# Varying a nanobody's interface with acylphosphatase

The target is an acylphosphatase from the PVC group of bacteria, a member of a family of small enzymes that hydrolyse acyl phosphates. The site combines a β-strand, neighbouring helical residues and part of a loop, so it offers backbone groups as well as side chains.

Target sequence: MNLTRQQVRVRYTGDVQGVGFRYTVRKLATPLGVTGGVENLLDGSVQMVAEATPDTLRLLLTQIHASRLGAHIADEQIAWGPAQGLAGFYYR

Starting nanobody (VHH): QLQLVESGGGLVQAGGSLRLSCTASGSTGFMGWFRQGPGKEREFVAYITRSGSGTYYADSVKGRFTISRDNAKNTLYLQMNSLKSEDTAVYYCAAKRLDGSGKWVWGKGTRVTVSS

Here is the predicted structure of the unmutated complex.
Amino acid sequence: MNLTRQQVRVRYTGDVQGVGFRYTVRKLATPLGVTGGVENLLDGSVQMVAEATPDTLRLLLTQIHASRLGAHIADEQIAWGPAQGLAGFYYR
Amino acid sequence: QLQLVESGGGLVQAGGSLRLSCTASGSTGFMGWFRQGPGKEREFVAYITRSGSGTYYADSVKGRFTISRDNAKNTLYLQMNSLKSEDTAVYYCAAKRLDGSGKWVWGKGTRVTVSS
Repeated sequence: MNLTRQQVRVRYTGDVQGVGFRYTVRKLATPLGVTGGVENLLDGSVQMVAEATPDTLRLLLTQIHASRLGAHIADEQIAWGPAQGLAGFYYR
Repeated sequence: QLQLVESGGGLVQAGGSLRLSCTASGSTGFMGWFRQGPGKEREFVAYITRSGSGTYYADSVKGRFTISRDNAKNTLYLQMNSLKSEDTAVYYCAAKRLDGSGKWVWGKGTRVTVSS
């Protein structure tokens, strides 16, 4: 059982901007107690940085694919790392 | 037109192992495996990101099945260990195009039968 918070950084590619991606991710992340944020990048992708326990982060990643966003995601690049103490859940 | 061809299905004893392969006709984003057992709806088994940085598994197969891919060969694999009778199904390769549609493209399937 791993209760230590970690960070996951995910870059989503596909038809991901202009489809409510950031709003939907925030709605999924907030009830789970996930901190971090999500932003549109200039290359048309969406990047999420999220911190929680590994099991909570894996649940969030699964819920994003199960949501209406799944039909918009063609691929993603995932990187795990140590938590940096991010507070709240922002989007920009 | 992206095409997917599965292979490696067959008859195997419970507790045994089997490795499925799927060759894509071109580059893809996500690739994955789904299955449809007798009288059941098609269900998710596993997906993998193009880079291999992320893998997703159905709870029923965690710890027993391993998804992997070789992008140089446009080939997806499913290593299935500790097989059970409930794993009997037609297994479908699936992939998403890099062009951003996000919809799954499906193979024709390969049959796996697990006998006791």

All structures and effects on binding described here come from a computer model and are not measured. Residues are numbered sequentially along each chain, without an antibody numbering scheme. Each variant mutates the working design, meaning the best nanobody so far, and is compared with it.

## CDR1 and CDR2 along the target strand

Gly29→Tyr, in CDR1, scores far below the starting design. Gly29 only grazes the target's Ala74 and Asp75, and with tyrosine the complex cannot be modelled reliably. The position may lack room for a ring, or may need the backbone flexibility of glycine.

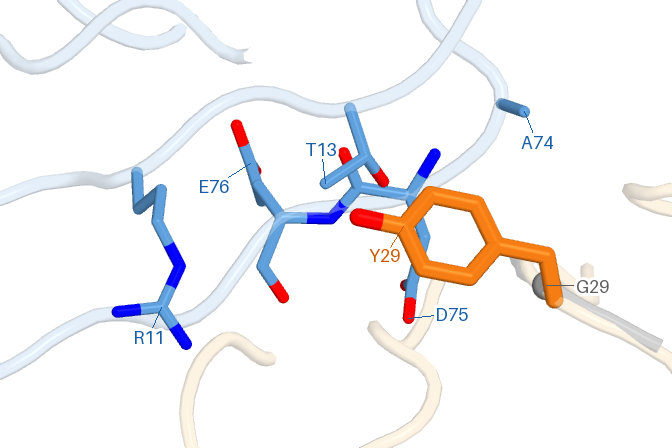
Gly29→Tyr is overlaid on the earlier pose near target Ala74, Asp75 and Glu76, with the old residue in gray, the new one in orange and the target in blue. In every panel, a dashed line is a polar contact in that particular model; the discussion ignores those that don't recur across predictions.

Arg50→Glu, in CDR2, is predicted to be very harmful. Arg50 hydrogen-bonds through its backbone to target Asp75, whereas the variant has no dependable pose. Glutamate could make the same backbone bond, so a likelier cause is its negative charge near the target's acidic Asp75 and Glu76.

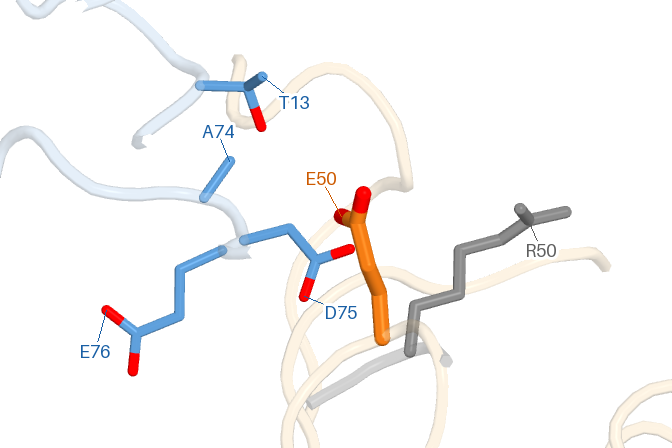
Arg50→Glu is overlaid on the earlier pose beside target Asp75 and Glu76.

With Phe30→Lys, the nanobody is predicted to bind much worse. Phe30 rests against target His65, Ile73, Asp75 and Glu76, and its backbone pairs with that of Ala74. The lysine variant cannot be placed with confidence, perhaps because a flexible, charged side chain is costly to bury here.

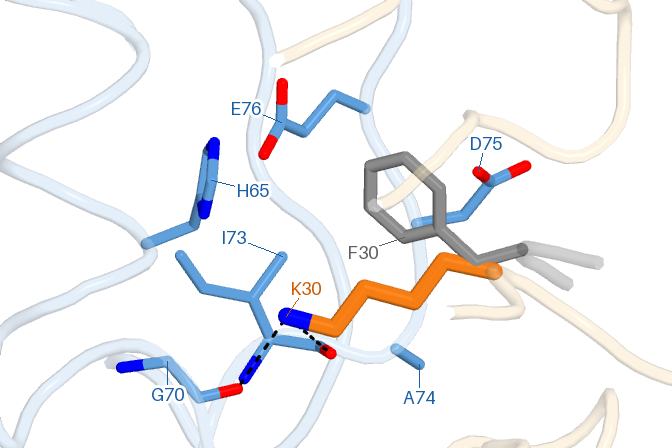
Phe30→Lys is shown with target His65, Ile73, Ala74, Asp75 and Glu76.

Ser53→Leu is expected to reduce affinity sharply. Ser53 lies against target Ile78 and hydrogen-bonds to its backbone. Leucine is larger and has no hydroxyl, and either difference could explain why no reliable complex emerges.

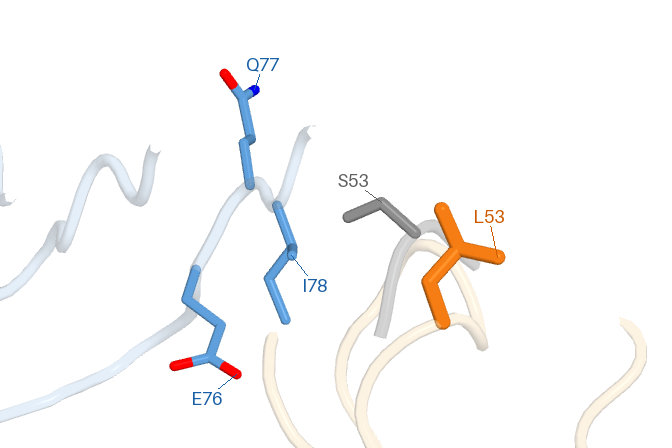
Ser53→Leu is shown beside target Glu76, Gln77 and Ile78.

## CDR3 and the strand-facing side chains

Arg97→Val, in CDR3, scores far below the working design. Arg97 makes only glancing contact with target Ala74, yet the variant's placement is uncertain. The contacts do not explain so large a loss.

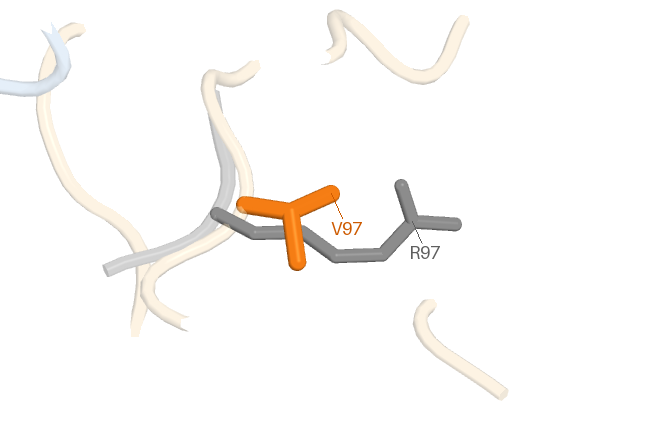
Arg97→Val is shown with no target residue near enough to draw.

Together, Ser51→Gly and Lys103→Arg are predicted to be very harmful. Ser51 hydrogen-bonds to target Gln77 and Lys103 just brushes target Ala71, while the double mutant has no trustworthy pose. Losing the serine hydroxyl may matter, but this variant cannot separate the two mutations.

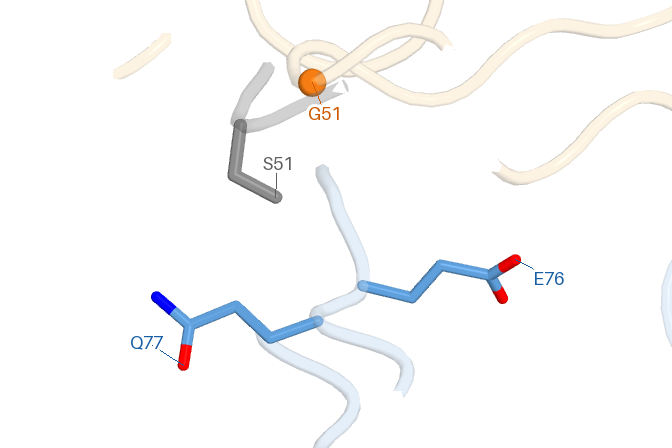
Ser51→Gly is shown beside target Glu76 and Gln77.

Phe30→Ile is predicted to bind much worse. No reliable pose shows what replaces the ring's contacts with target His65 and the strand. Isoleucine is also hydrophobic, which suggests that hydrophobicity alone is not enough among the present neighbours.

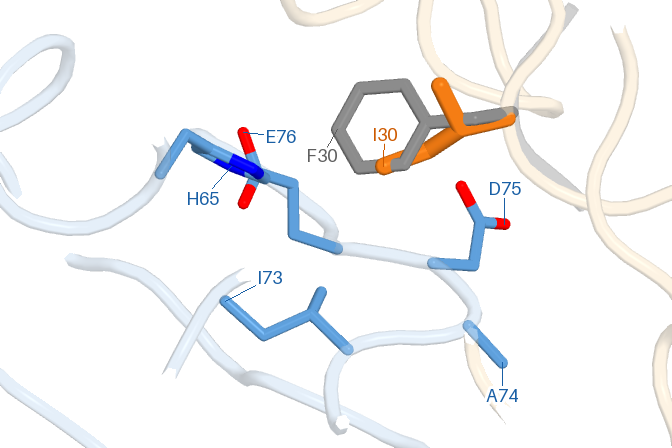
Phe30→Ile is shown with target His65, Ile73, Ala74, Asp75 and Glu76.

Lys96→Leu is expected to reduce affinity greatly. Lys96 hydrogen-bonds to the backbone of target Gly70 and Ile73 and leans on Ala74. Carbonyls near the end of a helix are good partners for a lysine's amino group. Leucine's side chain cannot donate such bonds, a plausible reason why the variant finds no convincing pose.

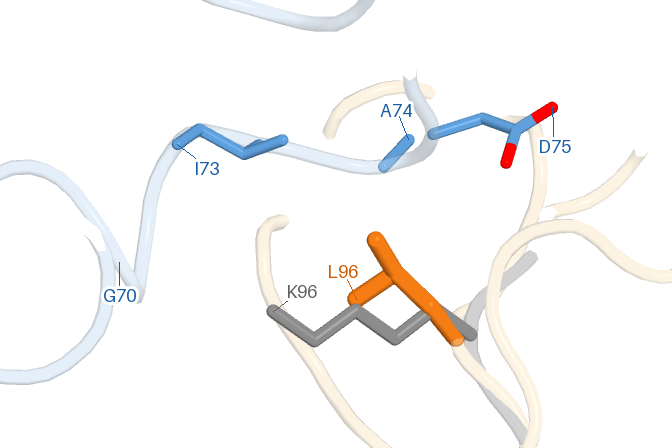
Lys96→Leu is overlaid on the earlier pose near target Gly70, Ile73 and Ala74.

Ser51→His scores below the working design, which is still the starting sequence. Serine bonds to target Gln77, but the histidine's contacts cannot be assigned with confidence. Although histidine can form hydrogen bonds, its ring may fit this turn less well.

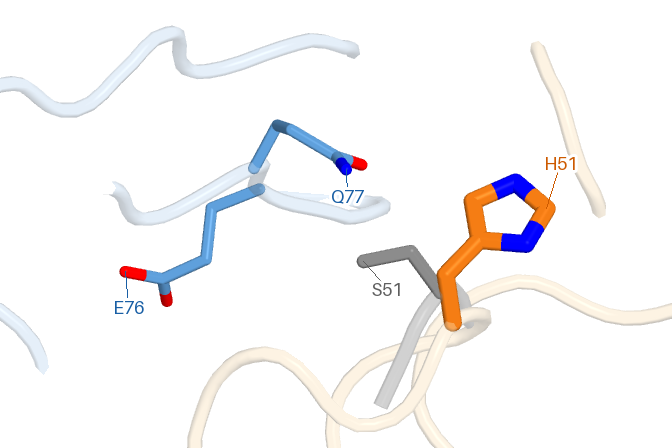
Ser51→His is shown beside target Glu76 and Gln77.

## Around the target's helical residues and loop

Lys103→Val is predicted to be helpful and enters the working design. Like lysine, valine only skims target Ala71, but elsewhere the nanobody's Phe30 gains packing against target Ala74. The benefit may be indirect, with the β-branched valine steadying CDR3.

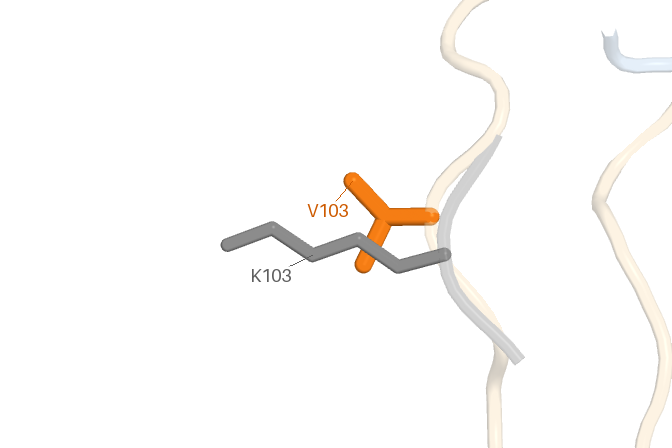
Lys103→Val is shown with no target residue close enough to appear.

Combining Phe30→Pro with Tyr56→Trp gives a variant that scores far below this new working design. Phe30 pairs with the backbone of target Ala74, while Tyr56 touches target Leu61 and His65 and hydrogen-bonds to Glu76. Proline lacks a backbone NH, and tryptophan is bulkier than tyrosine and lacks its hydroxyl. Either mutation could account for the absence of a reliable pose.

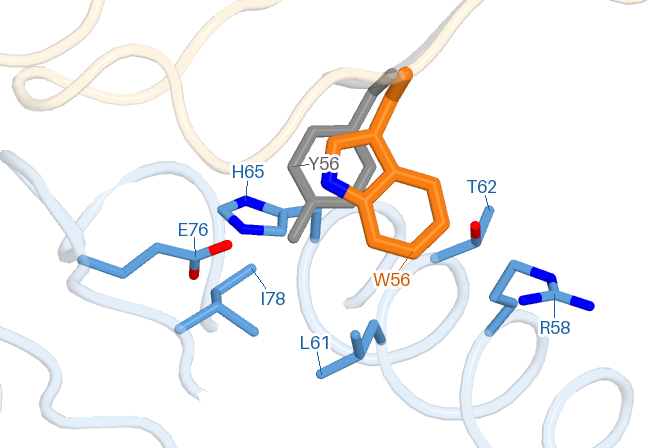
Tyr56→Trp is overlaid on the earlier pose near target Leu61, Thr62, His65 and Glu76.

Gly102→Thr is predicted to bind worse. Gly102 shares a backbone hydrogen bond with target Ala71, whereas threonine instead presses against target Gly14, Asp15 and His72. The added packing apparently does not repay the lost bond, which may depend on a conformation that glycine adopts easily.

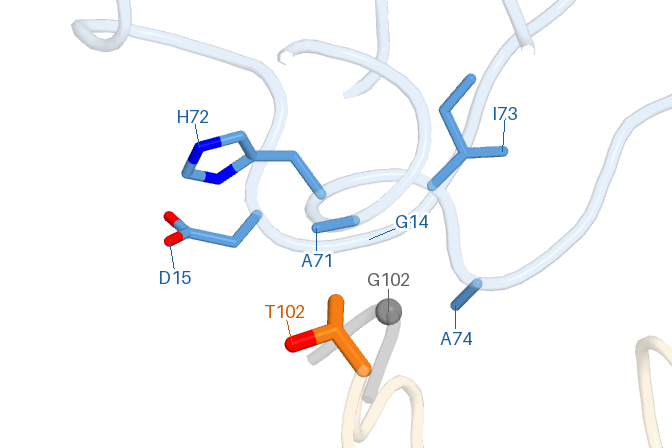
Gly102→Thr is shown among target Gly14, Asp15, Ala71 and His72.

Lys96→Leu with Gly100→Met is expected to reduce affinity severely. Lys96 bonds to the target backbone at Gly70 and Ile73, and Gly100 does so at Asp15, but the variant cannot be positioned reliably. Leucine at 96 has already scored poorly alone, so the result says little about methionine.

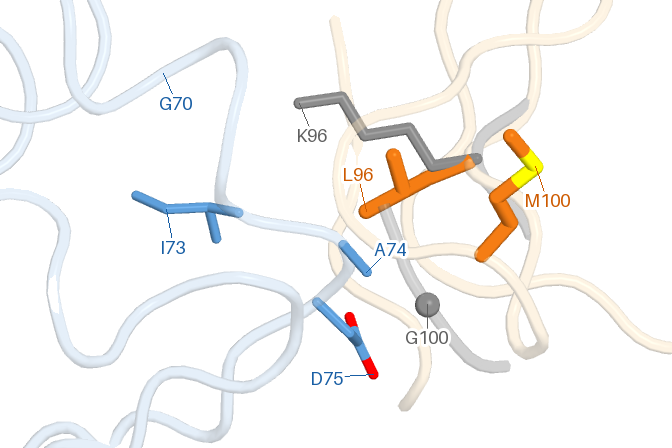
The Lys96→Leu, Gly100→Met variant is overlaid on the earlier pose near target Gly70, Ile73, Ala74 and Asp75.

## Between helix and strand

Phe30→Ile together with Thr49→Ser scores far above the working design, and both mutations are carried forward. Ile30 keeps the backbone bond to target Ala74 and sits against Ala74 and Asp75, giving up the ring's contacts with His65, Ile73 and Glu76. Ser49 touches target Glu76, as threonine did. These contacts do not explain the gain.

Isoleucine at 30 scores very poorly in the starting sequence, so its effect seems to depend on context. The smaller Ser49 may let the loops settle differently, but Val103 is now present too, and no variant tests Ser49 alone.

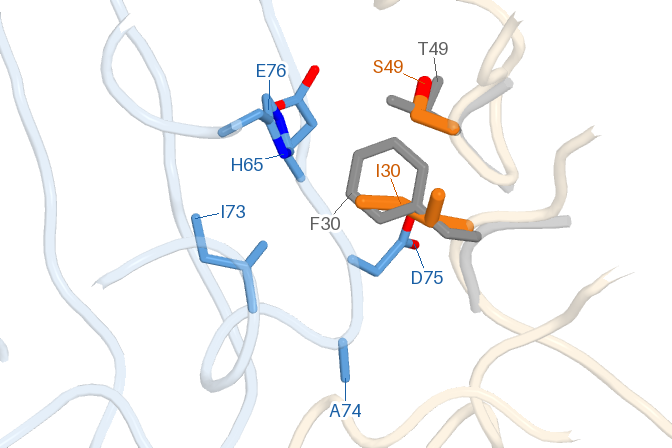
Phe30→Ile and Thr49→Ser are shown with target His65, Ala74, Asp75 and Glu76.

Tyr47→Gln is expected to enhance affinity and joins the working design. At the edge of CDR2, Tyr47 rests against target His65, whereas glutamine forms a hydrogen bond with it. A flexible amide may suit this polar histidine better than a large ring does.

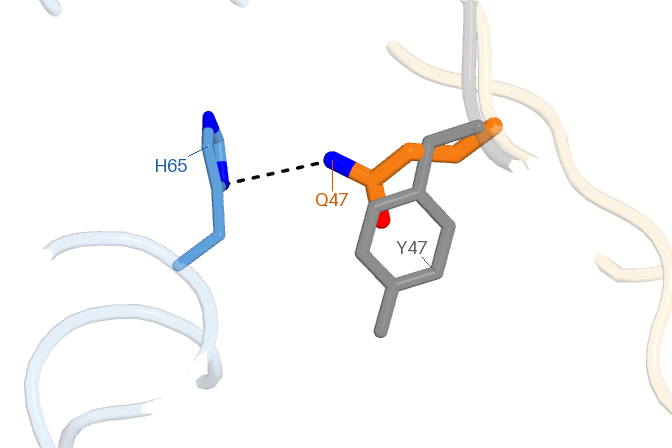
Tyr47→Gln is shown beside target His65.

Lys96→Thr is predicted to be very harmful, so lysine stays. The variant gives no credible pose in which to replace the bonds to target Gly70 and Ile73. Threonine is polar but short and uncharged. Taken with leucine, it suggests that this position needs lysine's reach and its amino group.

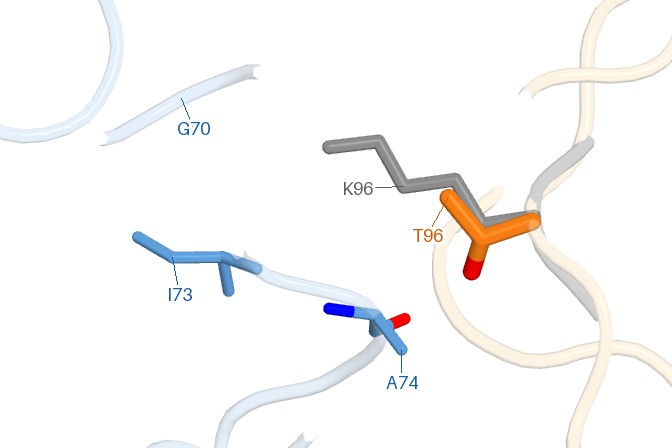
Lys96→Thr is overlaid on the earlier pose near target Gly70, Ile73 and Ala74.

## The whole interface

The best design overall carries Phe30→Ile, Tyr47→Gln, Thr49→Ser and Lys103→Val. It is predicted to bind far better than the start, and its interface is modelled with confidence.

Final sequence: QLQLVESGGGLVQAGGSLRLSCTASGSTGIMGWFRQGPGKEREFVAQISRSGSGTYYADSVKGRFTISRDNAKNTLYLQMNSLKSEDTAVYYCAAKRLDGSGVWVWGKGTRVTVSS

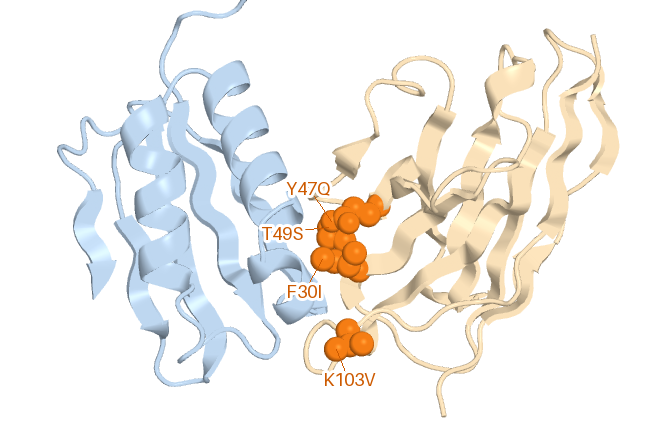
The final complex is shown with the target in pale blue, the nanobody in pale orange and the side chains that differ from the start as orange spheres.

The predictions favor a binder that satisfies this target's exposed backbone. The nanobody's long, positive Lys96 reaches target Gly70 and Ile73, its Ile30 pairs with target Ala74, and its small, polar Ser53 bonds to target Ile78. Target side chains supply the rest: Asp75 bonds to the backbone of the nanobody's Arg50, His65 to its Gln47, and Glu76 to its Tyr56, whose ring also covers target Leu61, Thr62 and His65.

On the nanobody, the predictions favor a hydrophobic residue at 30 that is matched to its surroundings, with isoleucine doing well only alongside Ser49 and Val103. They also favor an amide at 47 and keeping glycine at 29 and 102, serine at 51 and arginine at 97. They disfavor lysine at 30, a negative charge at 50 near the acidic strand, bulky side chains at 29, 51 and 53, and loss of the amino group at 96.